A tyrosine on a strand of the target, an Asl1-like glycosyl hydrolase catalytic domain-containing protein from the Pseudomonas syringae group, lay at the heart of the site for this 66-residue minibinder. Every structure and outcome described here was predicted by computer, not measured.

Target sequence: MARCLLHSVPGHEPGRDPRIDYLAFHWYDYGLSGMLDRLSKYGKPFWVTEFANWHALDDGMQIDSVEKQKQQMADMVATLEQRADVFRYAWFTGRMNPDPHFSSLLNNEGQLTELGQYYLSLPHSE

Starting binder: RAFRTGDVLRNALGRRFVVYYDPDASLDDENLVYTIERGKMAAPVSERALLSRDPNGRLLLERIPV

Here is the predicted structure of the unmutated complex.
């Protein structure tokens, strides 16, 4: 099943033009940069409302350890940060149980996991 | 409630995050939820996560005056 949703999302600020259209979508695999390139033809900024890598195919590229997910997170954040057409991004997710792809930022006690601490350490620009 | 919308937190690398309380996601007083933001990044976090400590016992995120 495709996990990519394309929506125009109106943006609002008080006392201003009421509409900014964004392409909002989710991404849960390799190939984020290529997908963003293909979607750039629509001429709208991106709001990546959920992302992680949940690749589960038995092809040697499965995300089955926290070390693999940390590398994917770093790569995807770098892609999102360097592109001028990305407005906002949010990792998915806080707590997930079971967590077969090691993508939870929070543990069962509600504290930051190793991945969660790593996320906050990445060079998110101001 | 430990944090208010507009609080600024700083990690050990000097990076700053703005905190927003999320009343719709905070189901009760024991399970408070916030969003932290820095530039393009947003992350939903629990109050417990914001109070996490490193192995030396220091808060991972320290509130700074605005």

That tyrosine, Y89, paired its backbone with binder A42 and lay against binder K40 and M41. Elsewhere, the binder's first two strands met target residues L120 to P123, and its helix and adjoining loops met the target loop around G110.

The first design, A42W, ranked better than the start and became the current lead. On the binder's fourth strand, tryptophan kept alanine's contacts with target R88 and Y89, and its backbone added a hydrogen bond to target Y119. The large ring found no new partner, so the contacts explained the gain only in part.

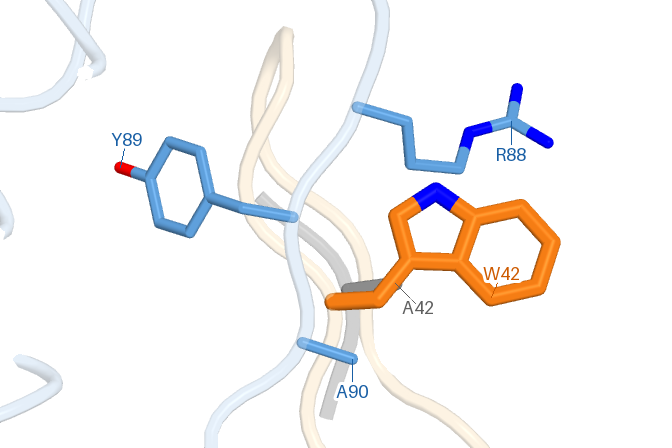
A42W beside target R88, Y89 and A90, with the old side chain gray, the new one orange and target residues blue. Dashes in these pictures mark polar contacts in a single prediction; only those that persist from model to model count as bonds in the text.

K40E scored far below the current lead. From a binder loop, lysine had donated hydrogen bonds to the backbone of target L80, E81, R83 and V86, whereas the glutamate design could not be placed reliably. Backbone carbonyl oxygens suit a positive group and would probably repel a carboxylate.

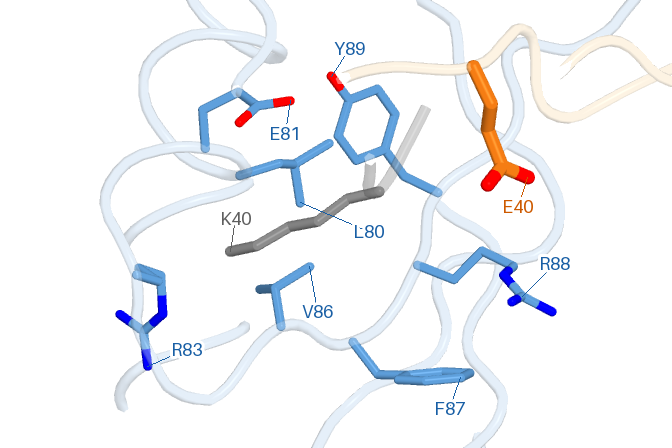
K40E laid onto the earlier design's pose, near target L80, E81, R83 and V86.

D29N left the ranking about the same and was not kept. This loop aspartate had only grazed target R95, and asparagine made no lasting contact, so apparently little was at stake.

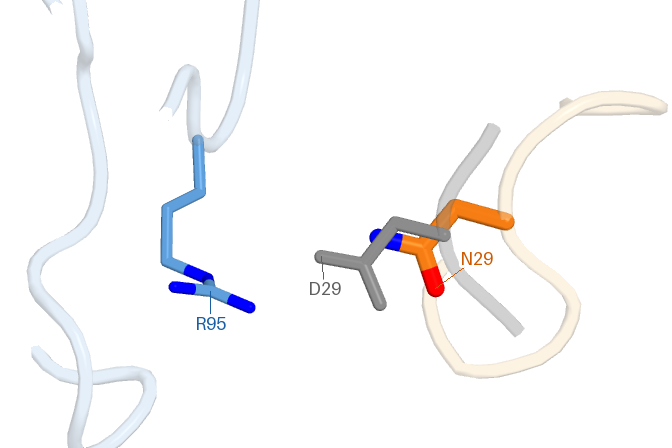
D29N with target R95.

R48Y+S52V+R53G was a far poorer predicted binder, with no dependable pose. Binder R48 had hydrogen-bonded to the backbone of target E109, and binder S52 to target Q111 and the L112 backbone, while binder R53 only brushed Q111. Losing those bonds may have loosened the helix region, though no single replacement could be blamed.

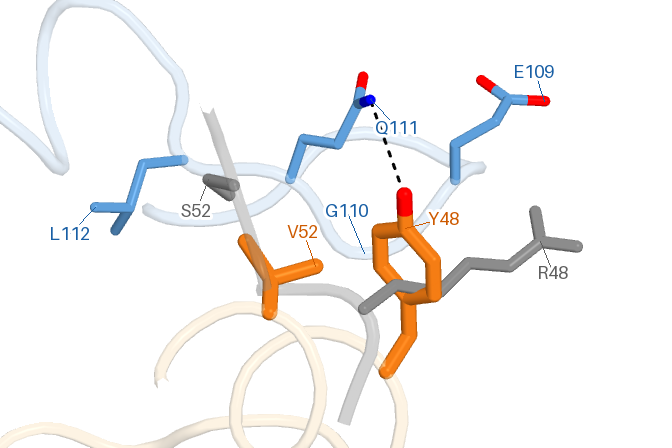
R48Y and S52V beside target E109 to L112.

D29T+K40T+M41H ranked far worse, and its placement was uncertain. Threonine is probably too short to reach the carbonyls that held binder K40. Histidine, stiffer and more polar than methionine, may also have fitted badly where binder M41 had rested against target Y89, Y119 and H124.

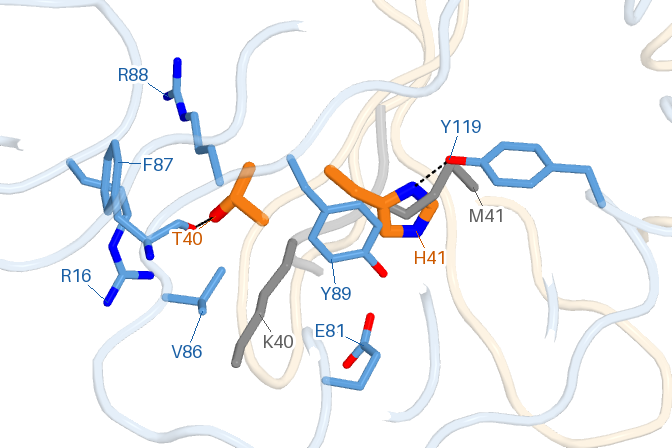
K40T and M41H near target E81, V86, Y89 and Y119.

With S46R, the design scored about level with the current lead, which stayed in place. The loop serine's hydrogen bond to the target G110 backbone disappeared, as did binder R38's contacts with target H124 and its salt bridge to E126. These were either dispensable or offset by new packing of binder V45 against target L106.

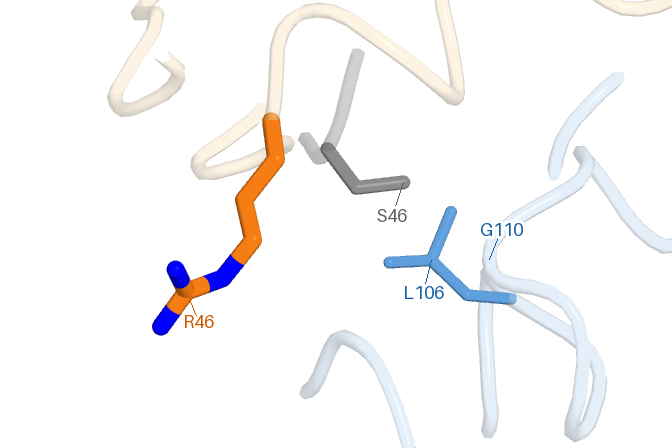
S46R with target L106 and G110.

R16H, on the binder's second strand, scored far below the current lead. Histidine touched and hydrogen-bonded to target E126, which arginine had hardly reached, and new contacts appeared elsewhere. Binder R38 lost the same interactions as it had harmlessly with S46R, so the contacts did not explain the drop.

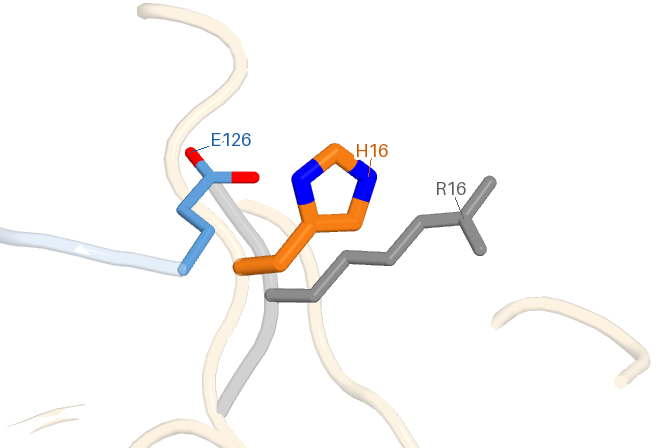
Binder R16H beside target E126.

D28Q+R38M+K40M ranked far worse. Binder D28 had been marginal to the interface. Both methionines still lay against the target, but position 38 lost its polar links to target H124 and E126, position 40 lost its side-chain hydrogen bonds, and the pose shifted. Nonpolar packing seemed a poor substitute for these interactions.

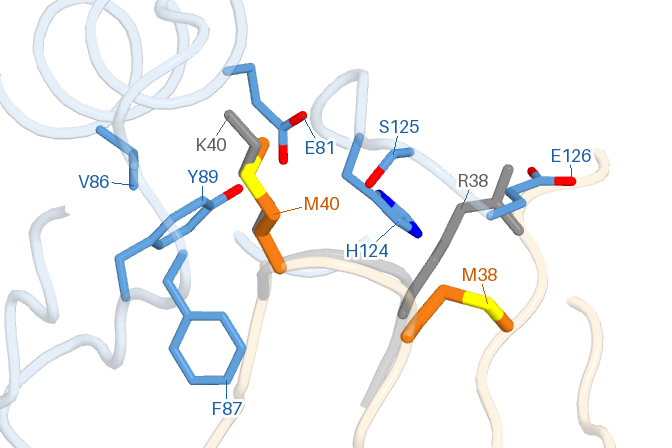
K40M and R38M near target E81, Y89, H124 and E126.

S52L alone made a far poorer predicted binder. Leucine rested against target Q111 and L112 but could not form the hydrogen bonds serine had made to them. This suggested that the target loop favored a small hydroxyl over hydrophobic bulk.

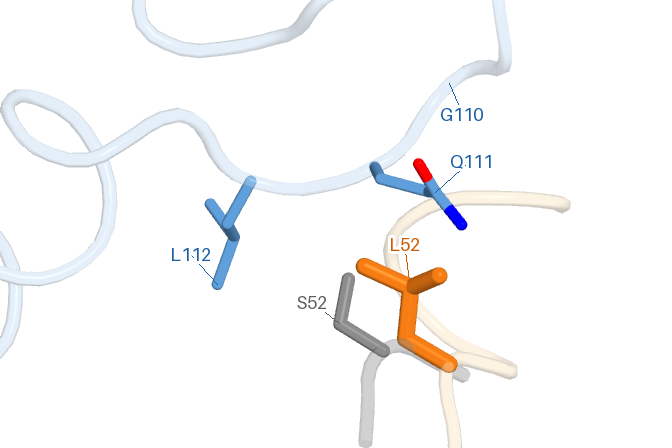
S52L beside target G110, Q111 and L112.

E37L+K40R+W42A scored above the current lead, and all three replacements were carried forward. Arginine kept lysine's hydrogen bonds to the target backbone and added a salt bridge to target E81, as its broad, charged tip allows. On the third strand, leucine settled against target P14 and R88, where glutamate had only skimmed R88, and binder Y20 also reached P14. The restored alanine kept tryptophan's contacts and added target A90. Any of these could have contributed.

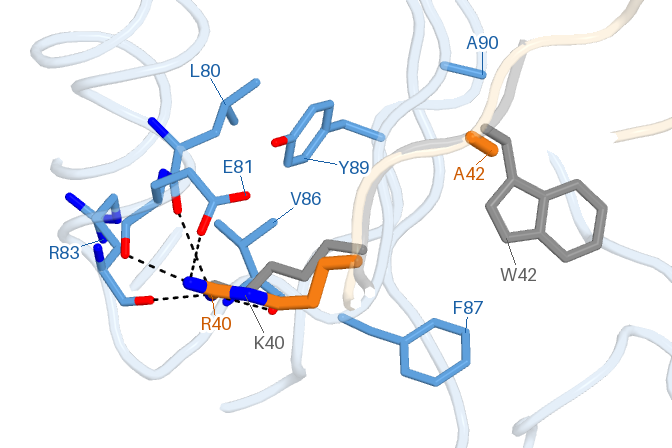
K40R and W42A near target E81, R83, V86, Y89 and A90.

N11E+M41I+S52A ranked far worse than this new lead and gave no trustworthy pose. Alanine removed the hydroxyl that bonded to the target L112 backbone, branched isoleucine may have fitted poorly against target Y89 and Y119, and glutamate put a charge near target L120. Their effects could not be separated.

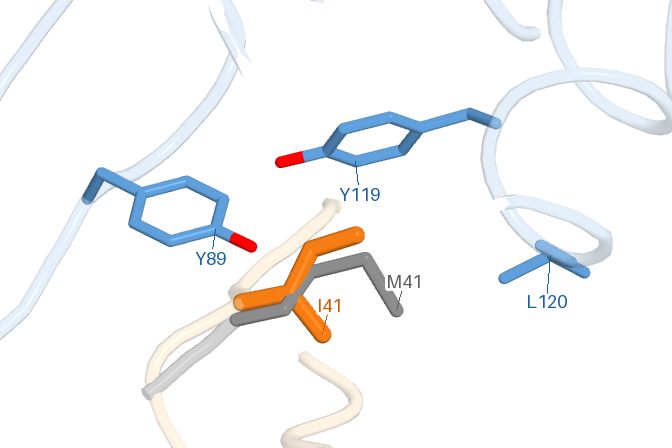
M41I with target Y89, Y119 and L120.

L61A was a poorer predicted binder than the current lead. The loop leucine had covered target L120, which alanine no longer reached, and binder A42 and R48 also shed contacts. Losing a hydrophobic leucine pairing was the likely cost, despite new contacts between binder S46 and target G110.

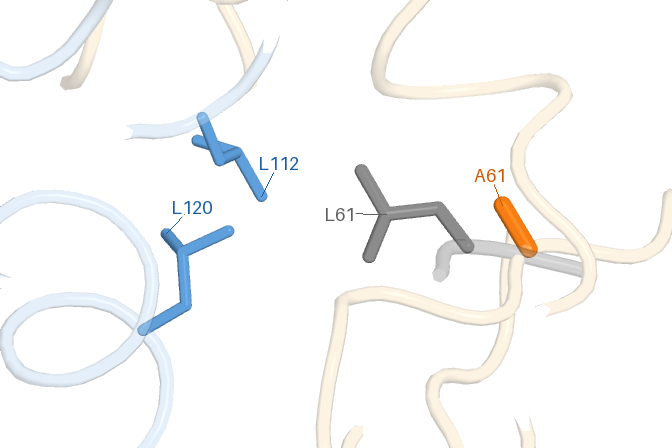
L61A near target L112 and L120.

The ranking hardly moved with L37G, and leucine was retained. Glycine gave up the packing against target P14 and R88, and binder Y20 also left P14. That patch therefore seemed to add little, pointing to K40R, W42A or both as the source of the earlier gain.

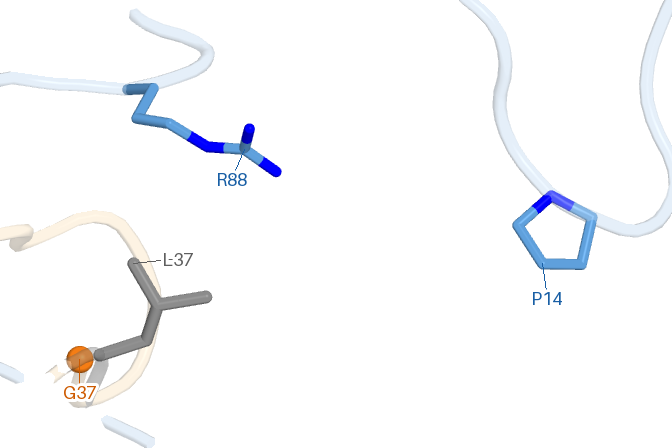
L37G with target P14 and R88.

N31D ranked better and became the current lead. Asparagine in this binder loop had made no stable contact, but aspartate formed a salt bridge with target R95, and nearby binder D29 did likewise. The added negative charge plausibly drew the loop and the arginine together.

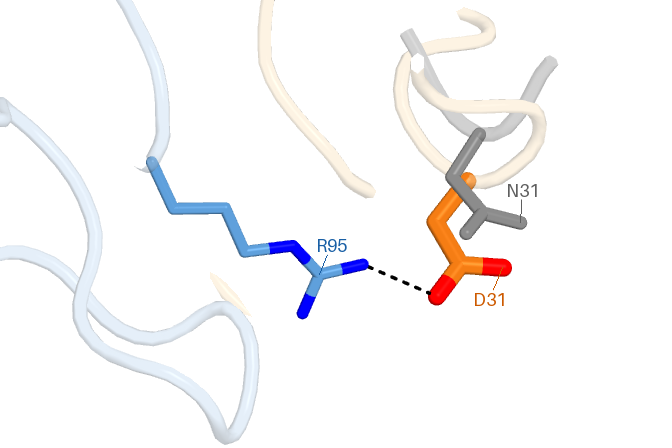
N31D beside target R95.

G39R scored far below that design. Like glycine, arginine only skirted target R88 and the target's C-terminal tail. Among several shifts nearby, binder R38 lost its hydrogen bond to the target H124 backbone. The contacts offered no clear cause, but this short loop may need the backbone freedom of glycine.

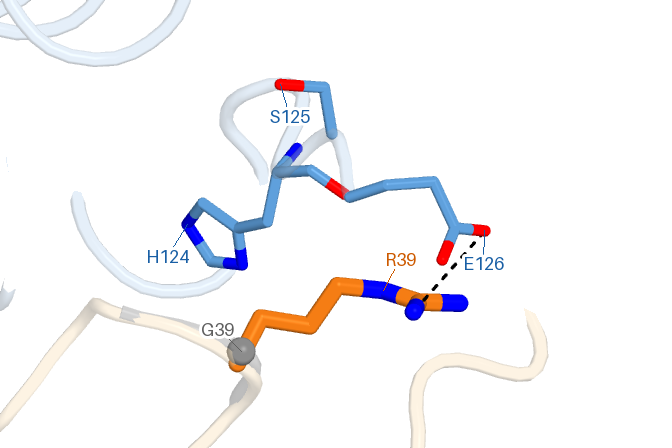
G39R near target H124, S125 and E126.

Replacing a loop leucine, in L32Q, gave a far poorer predicted binder. Both side chains made only glancing contact around target L106, although binder A49 slipped off target L112 and binder L37 off target P14. These small changes left the drop largely unexplained; perhaps leucine supported the binder's own fold.

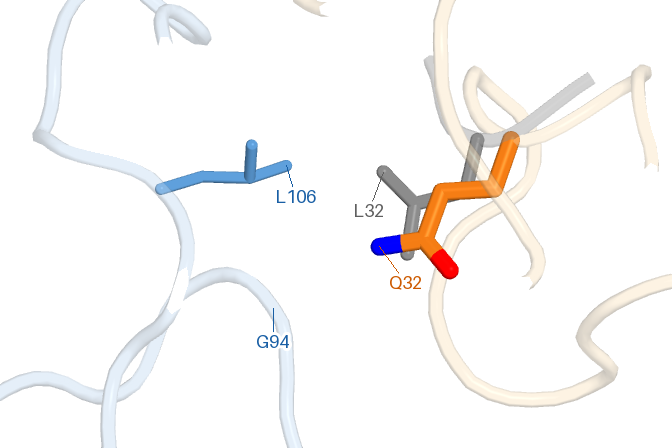
L32Q with target G94 and L106.

A43E+R48Y+S52L ranked far worse. Glutamate on the fourth strand made much more contact than alanine had, including hydrogen bonds to target Y119 and the W91 backbone. However, binder positions 48 and 52 lost their bonds to the backbone of target E109 and L112. S52L had been very costly alone and may have sufficed here, leaving the value of A43E unknown.

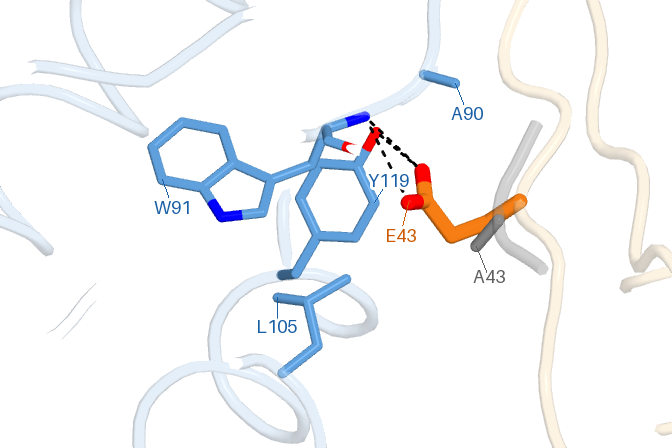
A43E among target A90, W91, L105 and Y119.

With A49V in its helix, the binder scored far below the current lead. Valine still touched target L112, but the backbone hydrogen bond to target G110 was gone, as was binder S46's bond to that glycine. The branched side chain probably held the helix too far from the loop.

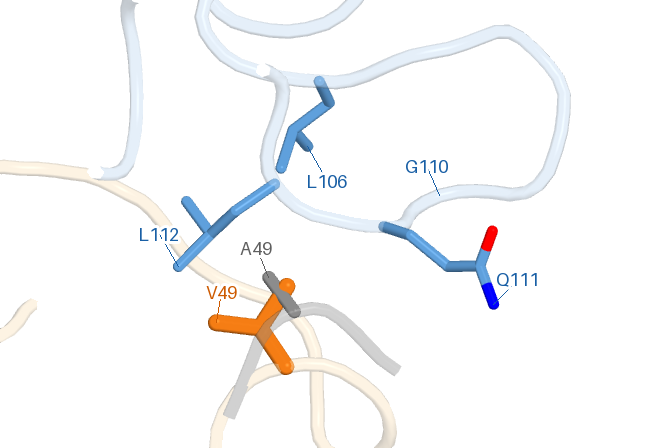
A49V beside target L106, G110, Q111 and L112.

R15Q+R40I+A43I was a far poorer predicted binder. Binder I40 preserved packing but lost the side-chain hydrogen bonds and the salt bridge to target E81. Of arginine's contacts along target S121 to P123, binder Q15 kept only the bond to the L122 backbone. New packing of binder I43 against target Y119 apparently could not compensate.

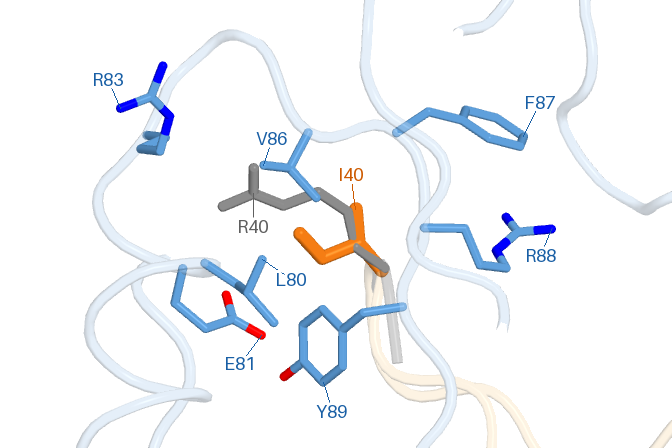
R40I near target E81, R83, V86 and Y89.

The best design overall carried E37L+K40R+N31D, with position 42 back at its original alanine. It ranked far better than the start, and its interface was predicted with confidence.

Final binder: RAFRTGDVLRNALGRRFVVYYDPDASLDDEDLVYTILRGRMAAPVSERALLSRDPNGRLLLERIPV

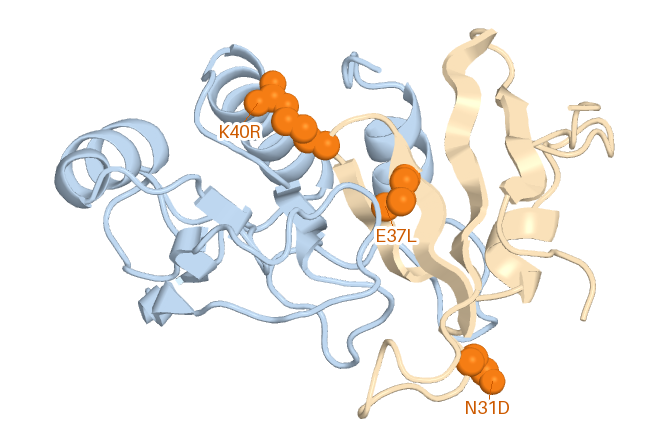
The whole final complex, with the target pale blue, the binder pale orange and side chains that differ from the start as orange spheres.

The predictions favored a long, positive hydrogen-bond donor at binder position 40, facing the backbone carbonyls of target E81, R83 and V86. Lysine and arginine both served, while every design with another residue there ranked far worse. Beside it, binder M41 lay against target Y89 and Y119, though it was never replaced alone, and position 42 paired its backbone with Y89 as either alanine or tryptophan.

Along the target loop from G110 to L112, the predictions favored small binder residues: alanine at 49 for close approach and serine at 52 for its hydroxyl. They also favored leucine at 61 against target L120 and aspartate at 31 opposite target R95. Binder positions 29, 37 and 46 tolerated the single replacements tried. The changes to avoid were trading hydrogen bonds at 40 or 52 for hydrophobic bulk, enlarging 49, and making the binder replacements R16H, L32Q or G39R, each of which was costly even though the original residue scarcely met the target.